# Computed effects of mutations in a nanobody against an ABM domain-containing protein

The target was an ABM domain-containing protein from Actinomycetes; the sequence used may be one domain of it.

Target sequence: MILIVVKFNVLPQFQDSWPSITRAFTADTRNEEGNLWFEWSRSIDRDDEYVLVEAFRDTHAGETHVASDHFRQGLESIRPTLAETPLIIHTEVASSQWSHMAELAVNHEPTH

Starting nanobody (VHH), numbered sequentially along the chain: EVQLVESGGGLVQAGGSLRLSCVASGIDRISLYMAWYRQPPGNERDWVATIIVDDPYYADSVKGRFTVSRDNAKNTLYLQMNSLEPEDTATYYCWDKFRIIWGQGTLVTVSS

All structures and all changes in binding described here were computed by a model; none were measured.

## Trial 1: W95L

The starting nanobody served as the first parent sequence. The mutation W95L replaced a CDR3 tryptophan whose side chain lay against H90, a residue on a target strand. W95L was predicted to impair binding severely, so W95 was retained. The model did not settle on a reliable placement for L95. Leucine is smaller than tryptophan and has no aromatic ring, so it probably could not replace the broad surface that W95 offered near H90.

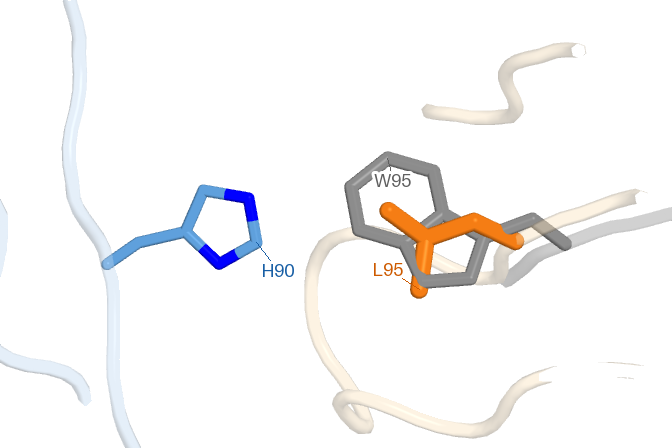
Close-up of W95L beside target residue H90, with the old side chain in gray, the new one in orange and the target's residues in blue. In every panel, a dashed line is a polar contact in that particular model; the text counts only contacts that most of the models share.

## Trial 2: F98R

F98, also in CDR3, sat against the target strand residue I2 and the helix residues T59, G62, E63 and V66. The mutation F98R exchanged its aromatic ring for a long, positively charged side chain. The calculation strongly disfavored the change, and the parent sequence stayed as it was. No dependable position was found for R98. A likely reason is that a charged group is poorly suited to the nonpolar surfaces of I2 and V66, even with the acidic E63 nearby.

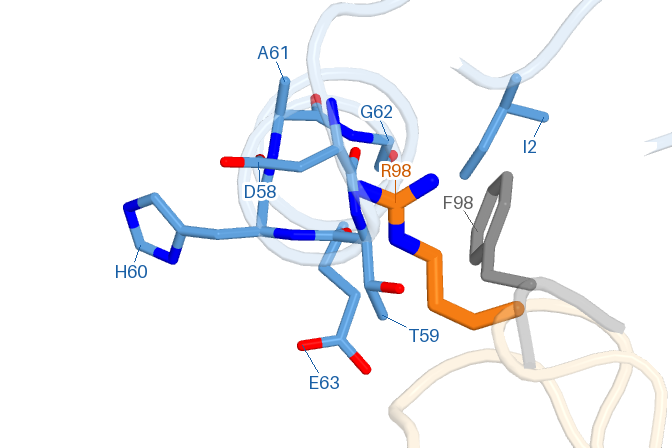
Close-up of F98R, laid onto the earlier design's pose, with target residues I2, D58, T59, H60, A61, G62 and E63.

## Trial 3: L32E and F98L

Two mutations were made together. L32E altered a CDR1 leucine that touched the target's E63 with its side chain and formed a hydrogen bond to it through its backbone. F98L altered the CDR3 phenylalanine resting on I2, T59, G62, E63 and V66. The double mutant was a far poorer predicted binder than the parent sequence, and neither mutation was kept. Neither new side chain could be placed with confidence. Repulsion between E32 and the target's E63, both acidic, may have contributed, but the trial cannot divide the loss between the two positions.

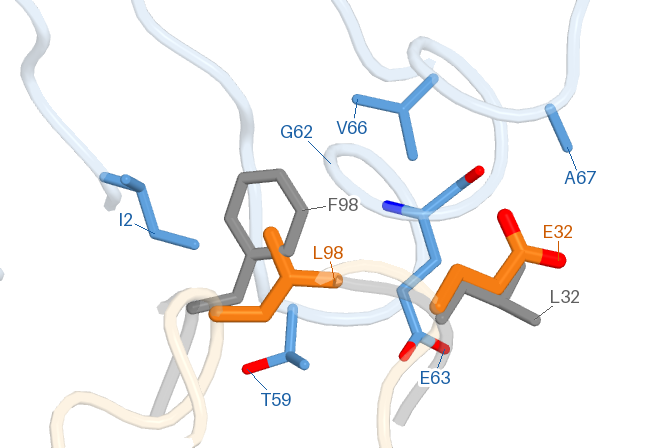
Close-up of L32E and F98L, laid onto the earlier design's pose, with target residues I2, T59, G62, E63, V66 and A67.

## Trial 4: D55N and F98M

D55, in CDR2, formed a salt bridge with the target's R72, while F98 covered the same group of strand and helix residues as before. D55N removed a negative charge, and F98M replaced the aromatic ring with a flexible, nonpolar chain. Together they were predicted to impair binding, and the parent sequence was again retained. The model gave no trustworthy placement for N55 or M98. Asparagine is uncharged and cannot form a salt bridge with R72, which may explain part of the loss; the share due to F98M is unknown.

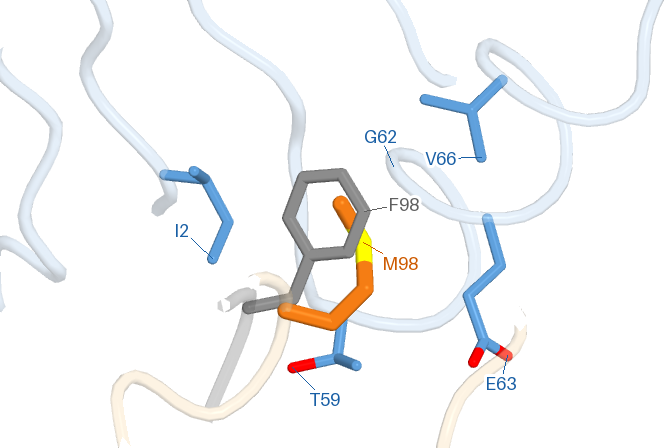
Close-up of F98M from the D55N and F98M double mutant, with target residues I2, T59, G62, E63 and V66.

## Trial 5: I100F

I100, near the end of CDR3, touched the strand residues H90, T91 and E92. The single mutation I100F put an aromatic ring in place of its branched aliphatic side chain. The modelled interaction became stronger, and I100F was carried forward into a new parent sequence. F100 kept all three contacts and also reached I2, while F98 gained a backbone hydrogen bond to T59. The larger nonpolar surface of phenylalanine is the probable source of the gain.

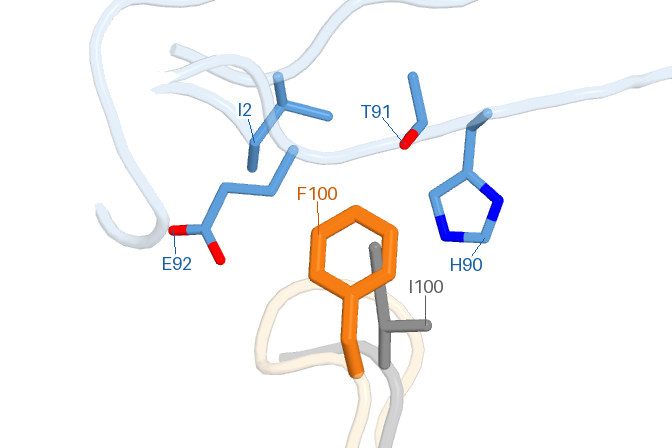
Close-up of I100F with target residues I2, H90, T91 and E92.

## Trial 6: V53P

In CDR2, V53 lay against A67 on a target helix. V53P kept a nonpolar side chain at this position but introduced the rigid ring of proline. The mutant was a poorer predicted binder than the parent sequence, so V53 stayed. P53 still touched A67, but the neighboring I52 lost its contact with F71. Proline's rigidity may have disturbed the loop around it, although the contacts alone do not establish this.

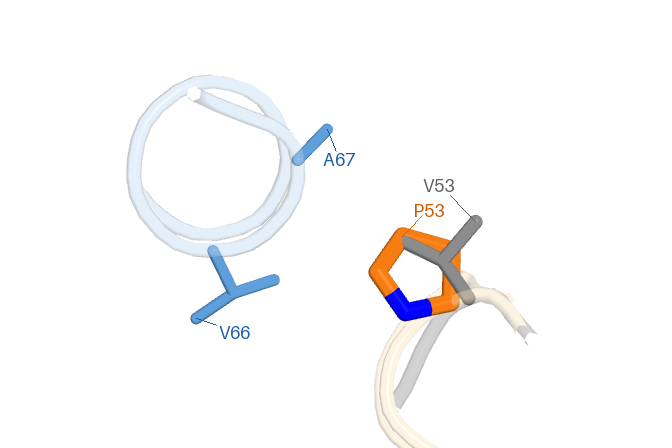
Close-up of V53P with target residues V66 and A67.

## Trial 7: Y33Q and F98T

Y33, in CDR1, touched V66. F98 covered I2, T59, G62, E63 and V66, and its backbone was hydrogen-bonded to T59. Y33Q and F98T replaced both aromatic residues with polar ones. The calculation disfavored the pair by a wide margin, and both original residues were kept. Neither Q33 nor T98 had a reliable modelled position. Threonine is much smaller than phenylalanine and would probably leave much of the surface under F98 uncovered, but the separate effect of Y33Q cannot be judged.

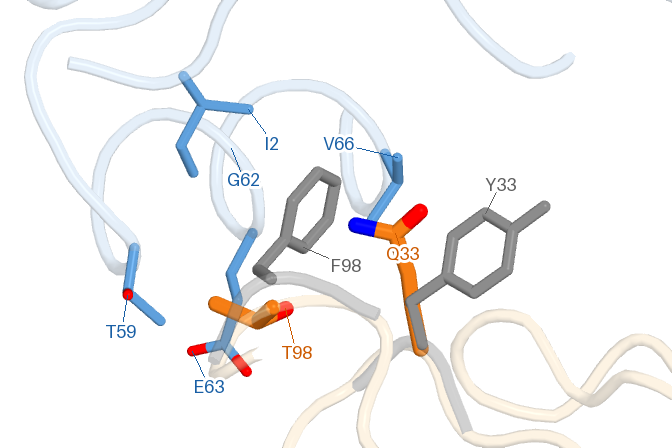
Close-up of Y33Q and F98T, laid onto the earlier design's pose, with target residues I2, T59, G62, E63 and V66.

## Trial 8: K97F and R99K

Both mutations fell in CDR3. K97 touched H90 and formed a backbone hydrogen bond to it; R99 rested against T59. K97F exchanged a positive charge for an aromatic ring, whereas R99K preserved the charge on a different side chain. This combination was predicted to improve binding, and both mutations entered the parent sequence. F97 kept the backbone hydrogen bond and the contact with H90 and added one with I88. K99 still touched T59, while W95 lost its contact with H90. The added nonpolar contact between F97 and I88 is a plausible reason, though the two mutations were not separated.

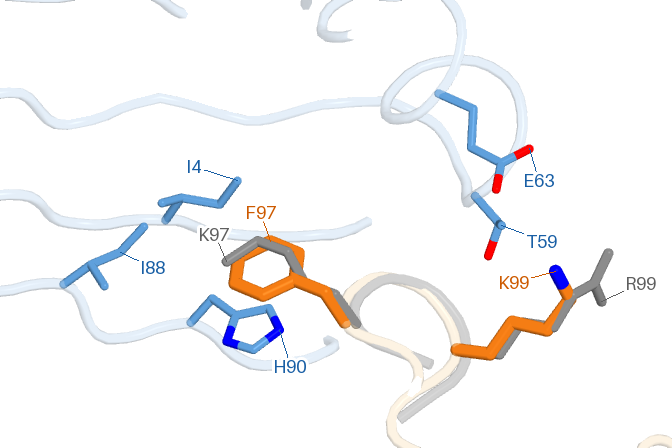
Close-up of K97F and R99K with target residues I4, T59, E63, I88 and H90.

## Trial 9: D28T and V53P

V53P was tested again in the new parent sequence, this time with D28T in CDR1. D28 had no steady contact with the target, and V53 touched A67. The double mutant was predicted to bind less well, and neither mutation was adopted. T28 also lacked a steady contact, and P53 remained against A67. Elsewhere, F97 gained a contact with I4, while Y33 lost its contact with V66. These mixed changes do not clearly explain the result.

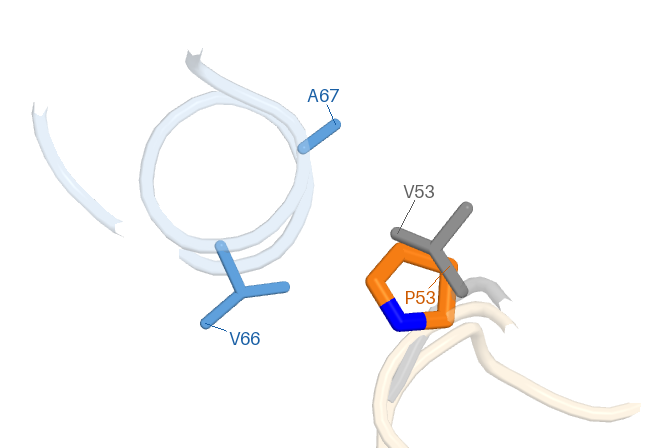
Close-up of V53P from the D28T and V53P double mutant, with target residues V66 and A67.

## Trial 10: R29V and K99R

R29, in CDR1, made no steady contact with the target, and K99 touched T59. R29V removed a positive charge, while K99R restored the arginine found in the starting nanobody. The calculation showed no appreciable difference from the parent sequence, which was left unchanged. V29 remained without a steady contact, and R99 touched T59 just as K99 had. The similar charge of lysine and arginine fits this neutral result.

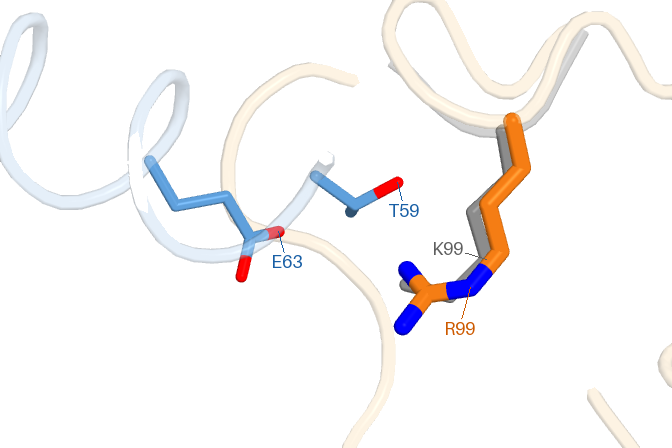
Close-up of K99R from the R29V and K99R double mutant, with target residues T59 and E63.

## Trial 11: F100S

F100 now lay against I2, H90, T91 and E92. F100S replaced its aromatic ring with a small, polar side chain. The modelled interaction became much weaker, and F100 was retained. S100 formed a hydrogen bond with H90, and W95 regained its contact with that same residue. These gains apparently did not make up for the nonpolar surface lost with the phenylalanine ring.

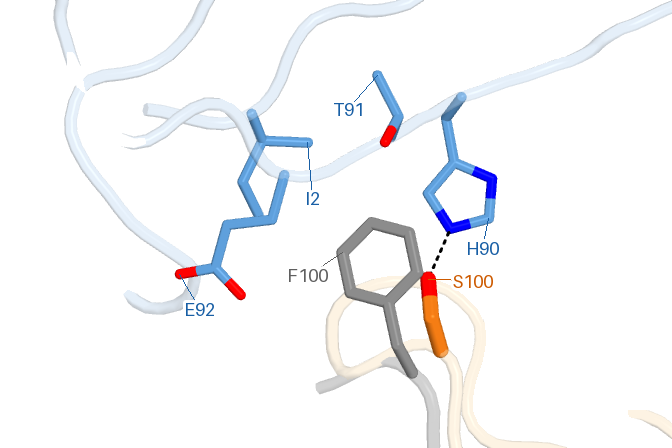
Close-up of F100S with target residues I2, H90, T91 and E92.

## Trial 12: L32P and Y33L

Two neighboring CDR1 residues were changed together. L32 touched E63 and formed a backbone hydrogen bond to it, while Y33 touched V66. L32P introduced a rigid, nonpolar residue, and Y33L exchanged an aromatic side chain for an aliphatic one. The pair was favored by the calculation, and both mutations were carried forward. P32 no longer formed the backbone hydrogen bond, but it touched V66 and A67 as well as E63; L33 kept the contact with V66. K99 gained a salt bridge with E63, although D96 brought a like charge close to the same residue. Broader nonpolar contact with the helix may explain the improvement, but the two mutations cannot be credited separately.

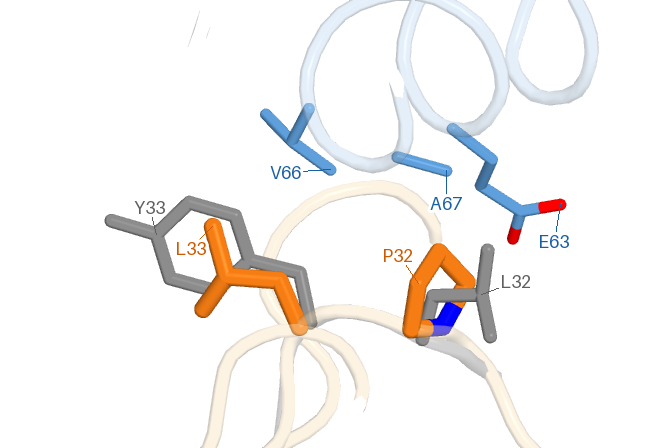
Close-up of L32P and Y33L with target residues E63, V66 and A67.

## Trial 13: F97Q

F97 touched I88 and H90 and formed a backbone hydrogen bond to H90. F97Q substituted a polar, non-aromatic side chain. It was predicted to impair binding severely, and F97 remained in the parent sequence. Q97 preserved both the backbone hydrogen bond and the contact with H90, but the contact with I88 disappeared, as did the one between K99 and T59. A polar side chain is probably a poor match for the nonpolar surface of I88.

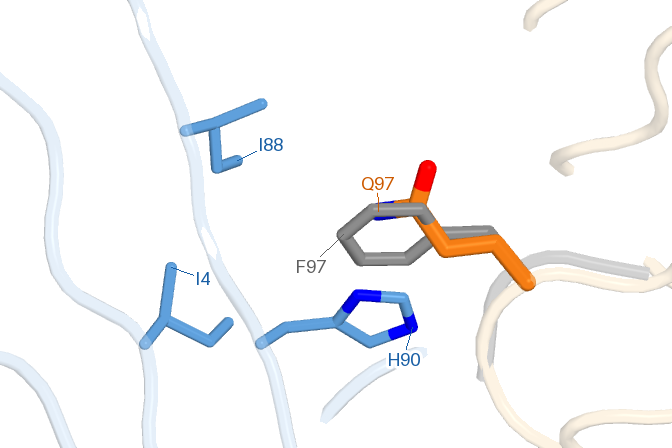
Close-up of F97Q with target residues I4, I88 and H90.

## Trial 14: F98N

By this stage F98 touched I2, I4, T59, G62, E63 and V66, and kept its backbone hydrogen bond to T59. F98N put a small, polar side chain at this position. The mutant was a far poorer predicted binder, so the phenylalanine stayed. N98 had no dependable modelled position. Asparagine probably cannot supply the nonpolar surface that F98 presented to I2, I4 and V66.

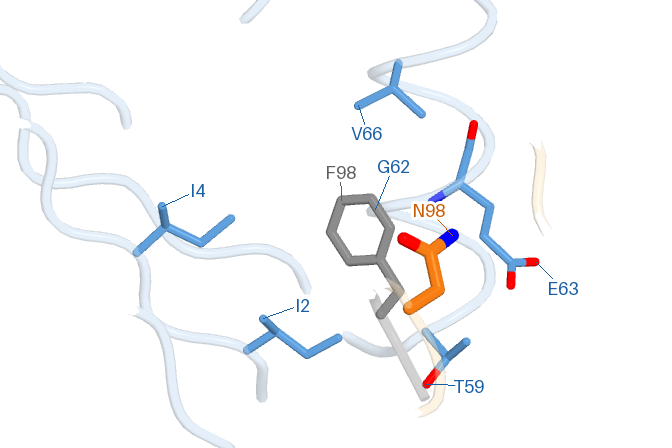
Close-up of F98N, laid onto the earlier design's pose, with target residues I2, I4, T59, G62, E63 and V66.

## Trial 15: P32G and L33A

P32 touched E63, V66 and A67, and L33 touched V66. P32G and L33A trimmed both CDR1 side chains. The double mutant was strongly disfavored by the calculation, and P32 and L33 were kept. G32 made only slight contact with E63 and V66, and A33 had no steady contact with the target. D96 also no longer sat close to E63, but relief from that like charge did not rescue the design. The loss of nonpolar bulk is the likely reason, with the contribution of each mutation unresolved.

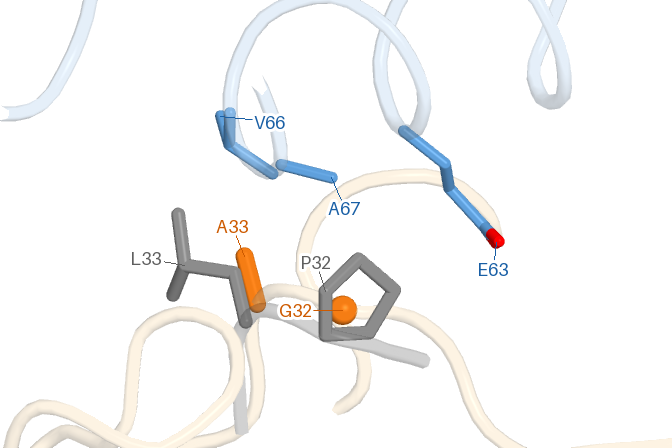
Close-up of P32G and L33A with target residues E63, V66 and A67.

## Trial 16: I52W and F100T

I52, in CDR2, touched the helix residues V66 and F71, while F100 lay against H90, T91 and E92. I52W introduced a much larger aromatic side chain, and F100T replaced an aromatic ring with a small, polar group. The modelled interaction weakened greatly, and the parent sequence was not changed. Neither W52 nor T100 could be placed reliably. Loss of the F100 ring probably contributed, in line with F100S, but the effect of I52W alone remains unknown.

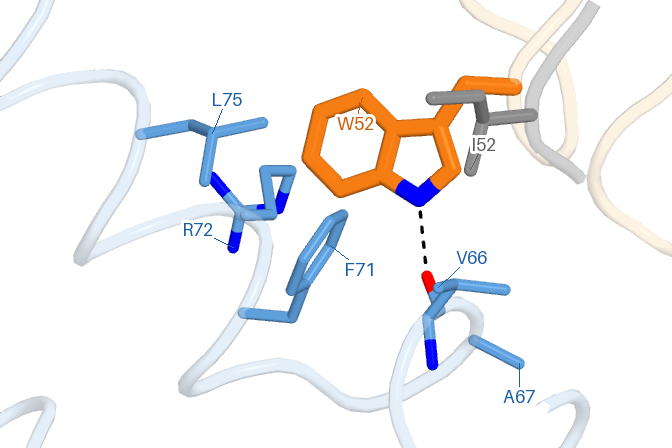
Close-up of I52W from the I52W and F100T double mutant, with target residues V66, A67, F71, R72 and L75.

## Final design

The best predicted design was the parent sequence established in trial 12. It carried L32P, Y33L, K97F, R99K and I100F, and was predicted to bind far better than the starting nanobody.

Final nanobody sequence: EVQLVESGGGLVQAGGSLRLSCVASGIDRISPLMAWYRQPPGNERDWVATIIVDDPYYADSVKGRFTVSRDNAKNTLYLQMNSLEPEDTATYYCWDFFKFIWGQGTLVTVSS

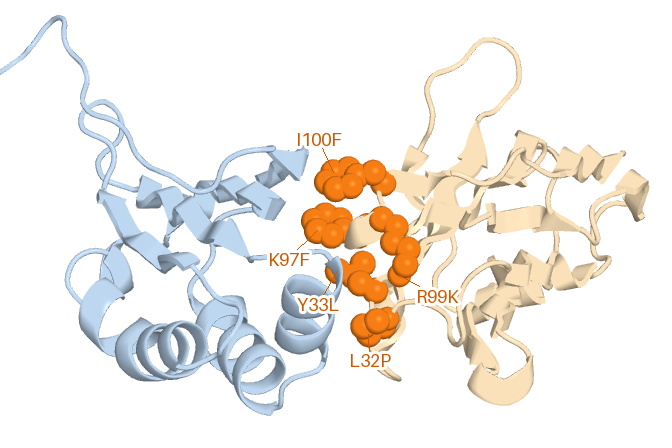
The whole final complex, with the target in pale blue, the binder in pale orange and the side chains that differ from the start shown as orange spheres.

## What this target wants from a binder

The predictions favor a mainly nonpolar CDR3 surface, with phenylalanine at positions 97, 98 and 100. The clearest requirement is F98, which lies between the target's strand residues I2 and I4 and its helix residues T59, G62, E63 and V66. Arginine and asparagine each caused a large predicted loss there when tested alone. Leucine, methionine and threonine also failed to help, but each was paired with another mutation.

At position 100, an aromatic ring suits the strand surface around H90, T91 and E92: I100F alone was favored, and F100S alone was strongly disfavored. At position 97, phenylalanine can reach both I88 and H90. Glutamine was much poorer there, although the gain from K97F itself was seen only alongside R99K. W95 also seems worth keeping, since W95L was costly, yet its contact with H90 cannot be the whole explanation, because that contact was lost in an improved design.

A positive charge at position 99 fits beside T59 and the acidic E63. Lysine and arginine appeared interchangeable in the one comparison available, which included R29V and preceded the modelled salt bridge to E63.

Against the helix, the predictions favor compact nonpolar residues: P32 and L33 near V66 and A67, I52 near V66 and F71, and V53 near A67. The value of P32 and L33 is known only for the pair, and I52 was never tested alone. The importance of D55 is also uncertain: D55N was tried only with F98M, and the salt bridge to R72 was not among the final design's modelled contacts.

The changes to avoid are polar or small replacements for the CDR3 phenylalanines, simultaneous trimming of P32 and L33, and proline at position 53. Added negative charge near E63 also calls for caution, though L32E was tested only together with F98L.